The target is the bacterial beta-hydroxyacyl-(acyl-carrier-protein) dehydratase FabA/FabZ.

Target sequence: MRPQPRPEAPVEGFFRFDPEAPLYREHFPGNPVVPGTLIIHAFLELLEPTGPWQPRRFRFLRFVPPGEYRYTVEPVEPGCVRCCLWRDGTAAVRGECVR

Starting minibinder sequence: MSKKKKIMEFEVEIEDEKGNIHEATLEWYIDENGKESVFVKVPSRETLELVIMWFGLKDFKIDYEFV

All structures and effects on binding described here are a model's predictions, presumably reasonable but never measured.

The first design combines E15W and W28L. Binder E15 pairs its backbone with target F60 and rests against target L61, while binder W28 covers target T37, I40 and H41. Predicted affinity falls sharply, and the starting sequence remains the parent sequence. W15 keeps the same contacts, but L28 has no steady partner and binder E36 loses its hydrogen bond to target H41. The lost packing suggests position 28 as the cause, although the two mutations are not separated.

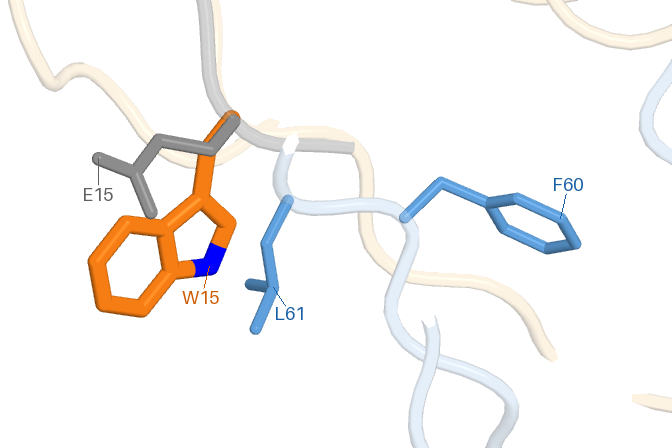
E15W beside target F60 and L61, with the old side chain in gray, the new one in orange and target residues in blue. Only one of the repeated predictions is pictured each time, with dashes for its possible hydrogen bonds; the text counts only contacts that most of the models share.

Design 2 carries V12T and F55H. Both original residues touch target F60, and binder F55 also meets target G36, T37 and I40. The pair is predicted to be strongly deleterious and is discarded. The binder can no longer be placed reliably on the target, perhaps because polar groups are costly to bury against this largely nonpolar patch.

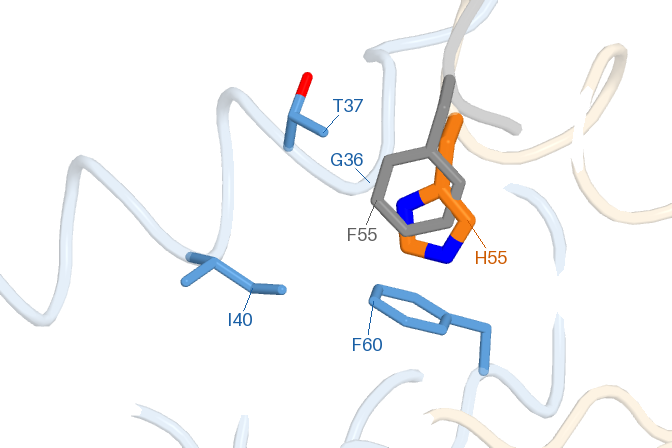
F55H with target G36, T37, I40 and F60.

In design 3, I7V shortens a first-strand residue that only grazes target Q54. The mutation is predicted to be neutral, and the parent sequence stands. Valine makes the same marginal contact, so the missing carbon probably contributes little.

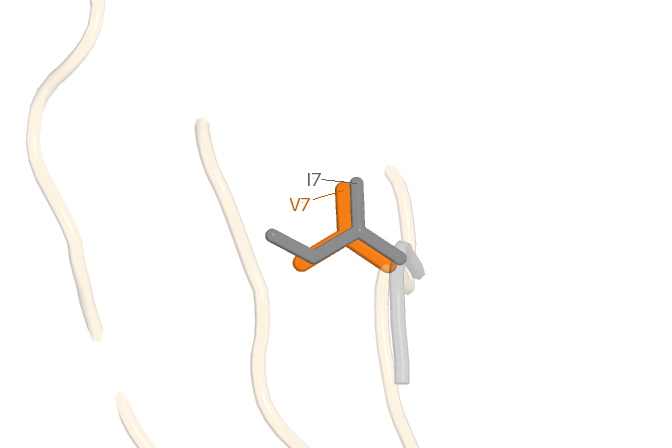
I7V, with no target residue near enough to be drawn.

Design 4 introduces G56N in the loop after the binder's helix, where the glycine backbone hydrogen-bonds to target H27. It is predicted to diminish binding and is dropped. N56 merely brushes H27, and binder L57 and W28 lose their packing against target H27 and I40, respectively. Glycine may allow a turn that asparagine reproduces poorly.

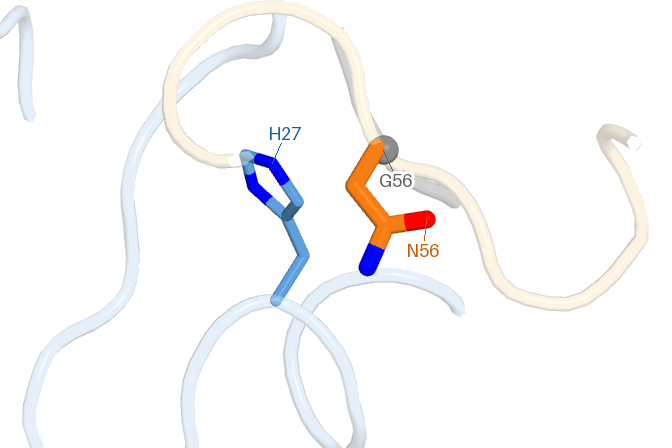
G56N beside target H27.

Design 5 alters the helix with V51A and W54V. Binder V51 has no consistent contact, whereas W54 forms a backbone hydrogen bond with target G36 and lies against target F60, R62, F63 and V93. Together the mutations are predicted to destabilize the complex, and the parent sequence is unchanged. V54 retains G36, F60 and F63, and binder V12 gains target F58. Shrinking two helix residues at once may loosen packing at the interface or within the binder.

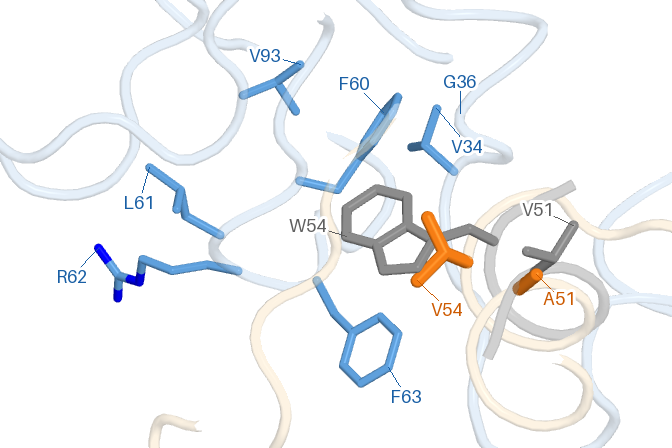
W54V and V51A with target V34, G36, F60, L61, R62, F63 and V93.

Design 6 pairs F10Y with W54Y. Binder F10 sits against target I40, P55 and R56, and W54 against the patch around target F60 and F63. Predicted affinity falls, so neither is kept. Y10 loses target R56, Y54 loses target R62 and V93, and binder W28 loses target I40 and H41. Binder E9 gains a backbone hydrogen bond to target Q54 while E11 loses its bond with target F58, suggesting that the strand pairing is disturbed.

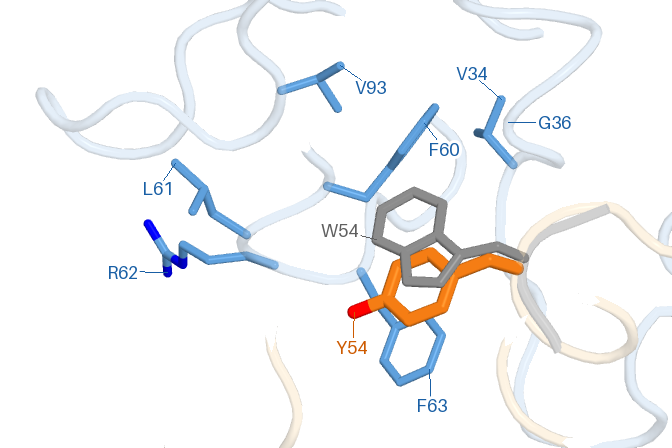
W54Y with target V34, G36, F60, L61, R62, F63 and V93.

Design 7 makes E13D and F55M. Binder E13 pairs with the backbone of target F58 and F60 and forms a salt bridge with target R59; binder F55 contacts target G36, T37, I40 and F60. The combination is predicted to boost binding and becomes the parent sequence. D13 bridges both target R57 and R59, and binder E11 also bridges R57. M55 gives up I40 but hydrogen-bonds through its backbone to T37. These polar gains plausibly outweigh some lost packing by binder M8 and W28, though neither mutation can be credited alone.

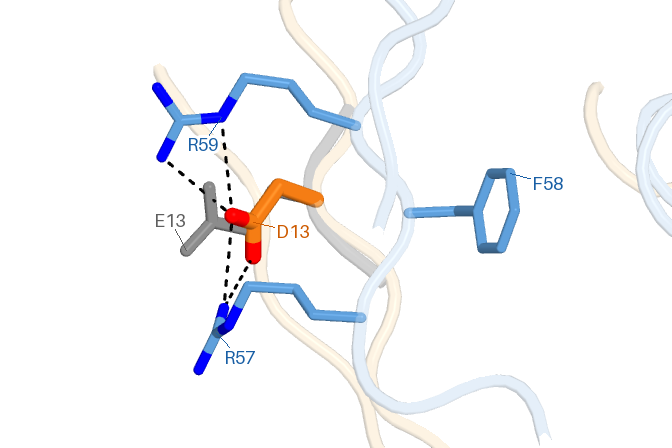
E13D beside target R57, F58 and R59.

In design 8, V12Y and M55N replace two residues that touch target F60, with M55 also engaging target G36 and T37. The design is predicted to destabilize the complex severely and is set aside. No reliable binding mode emerges. As in design 2, added polarity is a possible cause, and tyrosine may also be too bulky.

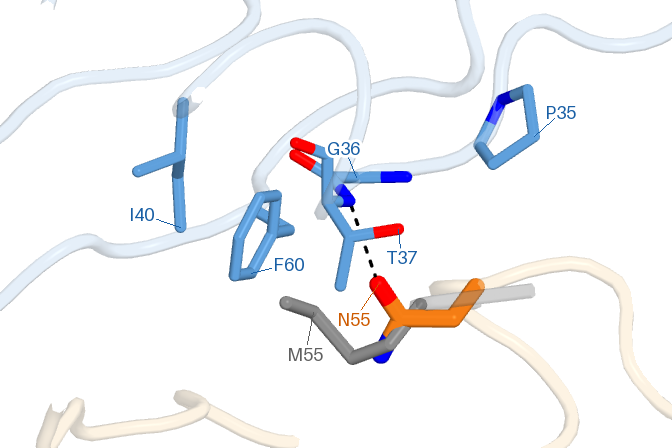
M55N with target P35, G36, T37, I40 and F60.

Design 9 contains D13S and K58R. Binder D13 bridges target R57 and R59, and binder K58 leans on target E26. Predicted affinity is essentially unchanged, and the parent sequence is retained. S13 loses the salt bridges but preserves the backbone pairing, R58 has no steady contact, and binder M53 leaves target F63. At position 13, the backbone may matter more than the charge.

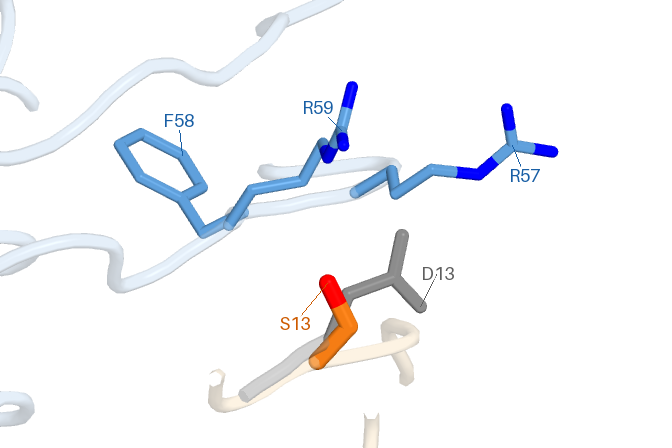
D13S beside target R57, F58 and R59.

Design 10 combines M1N, at a terminus with no steady target contact, and W28F, where tryptophan rests on target T37. This is predicted to be beneficial, and both mutations enter the parent sequence. N1 stays free and binder F28 only skims T37, while binder M8 regains target L44. The smaller ring may let the binder's sheet settle better, but the contacts do not clearly explain the gain.

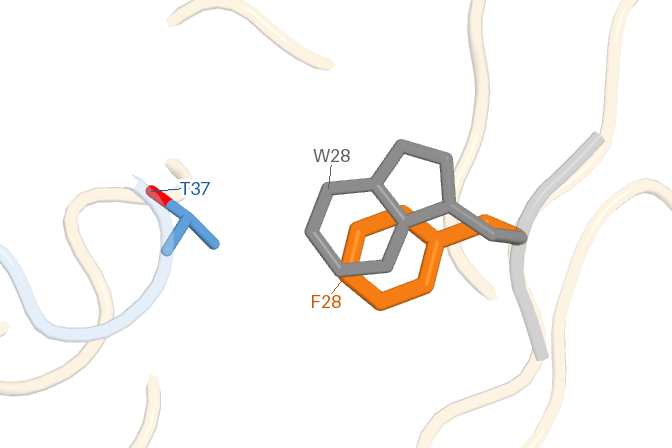
W28F beside target T37.

Design 11 makes the single mutation M55V, at a residue that packs against target G36, T37 and F60. Predicted affinity falls steeply, so methionine stays. Valine keeps F60 and makes backbone hydrogen bonds to G36 and T37, but no longer packs against those two. Binder M8 loses target L44, and binder E11 its salt bridge to target R57. A short, beta-branched side chain probably fills this site poorly despite being hydrophobic.

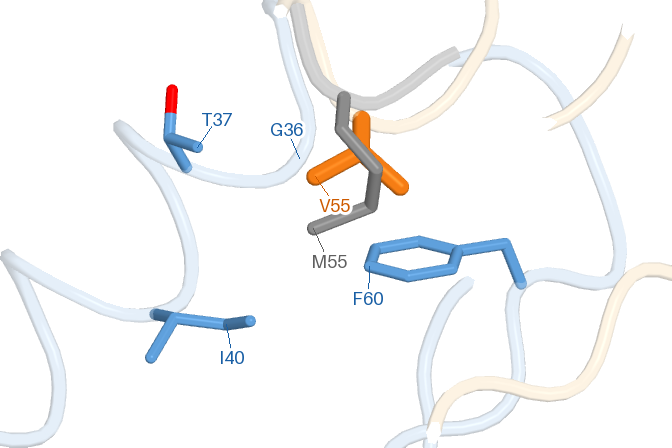
M55V with target G36, T37, I40 and F60.

Design 12 carries V12E and K58E. Binder V12 touches target F60, and K58 has no steady contact in this parent sequence. The pair is predicted to be deleterious and is not adopted. E12 still meets F60 and E58 grazes target H27, but binder E11 shifts a backbone hydrogen bond from target R56 to R57. A carboxylate against an aromatic ring may be unfavorable enough to distort the strand pairing.

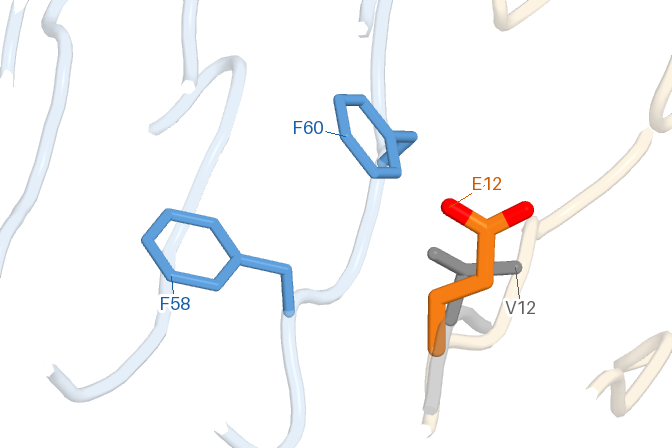
V12E beside target F58 and F60.

In design 13, I7E puts a charge where isoleucine lightly touches target Q54. Predicted binding holds steady, and the parent sequence keeps I7. Glutamate is equally peripheral, consistent with a position that contributes little to the interface.

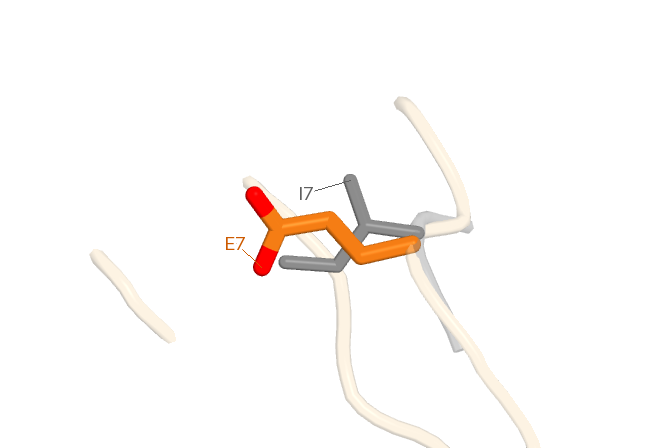
I7E, with no target residue near enough to be drawn.

Design 14 joins F10Y with L57K. Binder F10 contacts target I40, P55 and R56, while binder L57 just reaches target T37. The mutations are predicted to diminish binding greatly and are discarded. Although K57 finds target P35, Y10 loses R56, and binder E11 loses its backbone bonds to target R56 and F58. The resemblance to design 6 suggests that the tyrosine hydroxyl displaces the strand, though F10Y is not isolated in either.

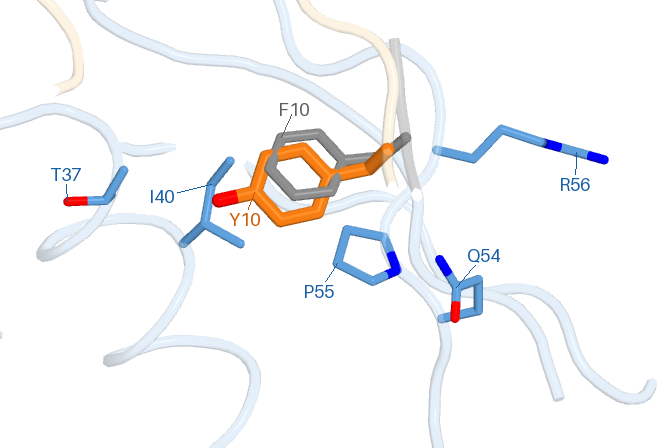
F10Y with target T37, I40, Q54, P55 and R56.

Design 15 introduces W54V alone. The tryptophan bonds to the backbone of target G36 and covers target F60, R62 and F63. Predicted affinity rises, and V54 joins the parent sequence. Valine keeps only G36 and F60, while binder I14 regains contact with F60, so a compact residue may let its neighbors close around that ring. The loss in design 5 could therefore reflect V51A or the different parent sequence.

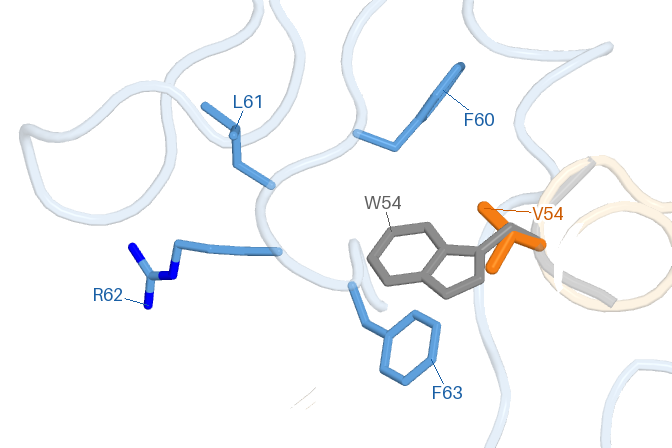
W54V with target F60, L61, R62 and F63.

Design 16 makes M53W and V54E. Binder M53 hydrogen-bonds through its backbone to target H27 and touches target F28 and F63; binder V54 engages target G36 and F60. The design is predicted to destabilize the complex and is rejected. W53 trades F63 for target V33, and E54 keeps the contacts of valine. Either the lost F63 packing or a charge against F60 could be responsible.

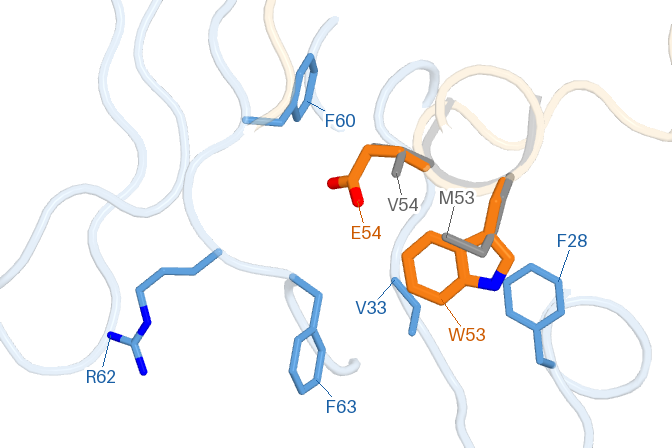
V54E and M53W with target F28, V33, F60, R62 and F63.

In design 17, D13E lengthens the residue bridging target R57 and R59, and F39H changes a third-strand residue with no steady contact. The result is predicted to be neutral, leaving the parent sequence in place. E13 reaches both arginines and H39 stays off the interface, so either acid appears to serve at position 13.

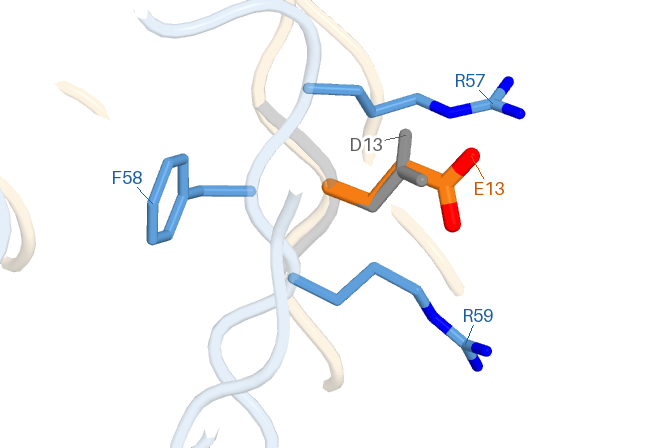
D13E beside target R57, F58 and R59.

Design 18 combines D13N, at the same arginine-facing position, with E15Y, where glutamate pairs with the backbone of target F60 and touches target L61. Predicted affinity barely moves, and neither mutation is carried forward. N13 loses the salt bridges, but both residues keep their backbone bonds and Y15 still meets L61. Main-chain pairing probably explains this tolerance.

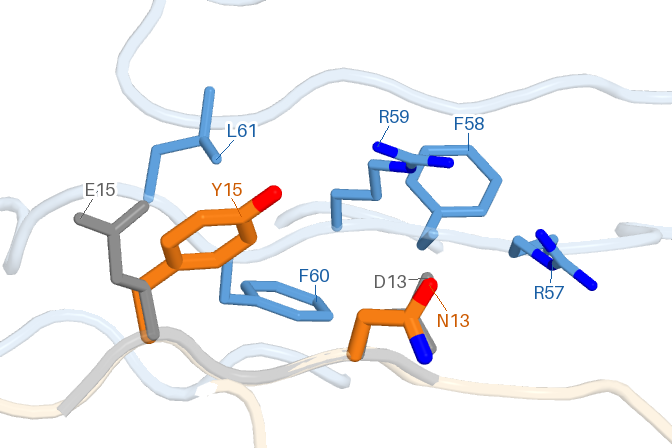
D13N and E15Y with target R57, F58, R59, F60 and L61.

Design 19 carries F10V and M55F. Binder F10 lies against target I40, P55 and R56, and M55 against target G36, T37 and F60. The pair is predicted to be highly deleterious and is dropped. V10 loses R56, as does the backbone of binder E11. F55 reaches I40 but loses the bond to the T37 backbone, and binder M8 and I14 lose target L44 and F60, respectively. Too little bulk at position 10 and a rigid ring at 55 may both contribute.

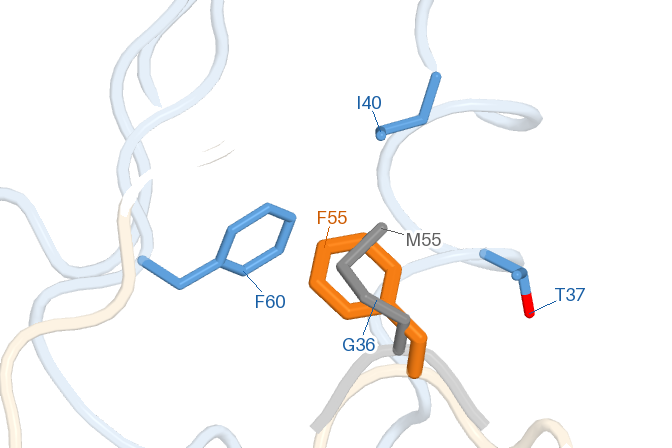
M55F with target G36, T37, I40 and F60.

The best overall is design 15, which carries M1N, E13D, W28F, W54V and F55M. Its interface is modelled with confidence, and it is predicted to bind far better than the starting minibinder.

Final sequence: NSKKKKIMEFEVDIEDEKGNIHEATLEFYIDENGKESVFVKVPSRETLELVIMVMGLKDFKIDYEFV

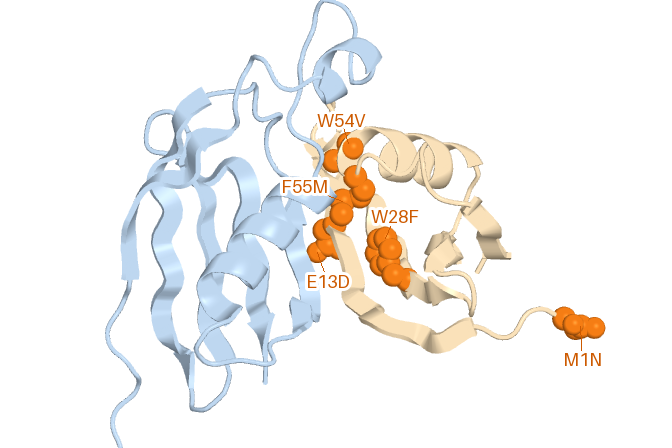
The final complex, with the target in pale blue, the binder in pale orange and side chains that differ from the start as orange spheres.

The predictions favor a binder strand whose positions 11, 13 and 15 pair with the backbone of target R56, F58 and F60. Acids at binder 11 and 13 complement target R57 and R59, although designs with serine or asparagine at 13 fare about as well, and positions 7 and 15 also accept substitution. The intervening binder residues are hydrophobic: M8 on target L44 and P55, F10 on target I40, P55 and R56, and V12 and I14 on target F60.

At the end of the binder's helix, the predictions favor M53 against target F28 and F63, a compact valine at 54, and a flexible methionine at 55 against target G36, T37 and F60, followed by glycine at 56. Binder position 28 stays aromatic in the favored designs. The predictions argue directly against valine at 55 and asparagine at 56. Less directly, through paired mutations, they argue against tyrosine or valine at 10 and against polar or charged residues at 12, 54 and 55, which surround target F60.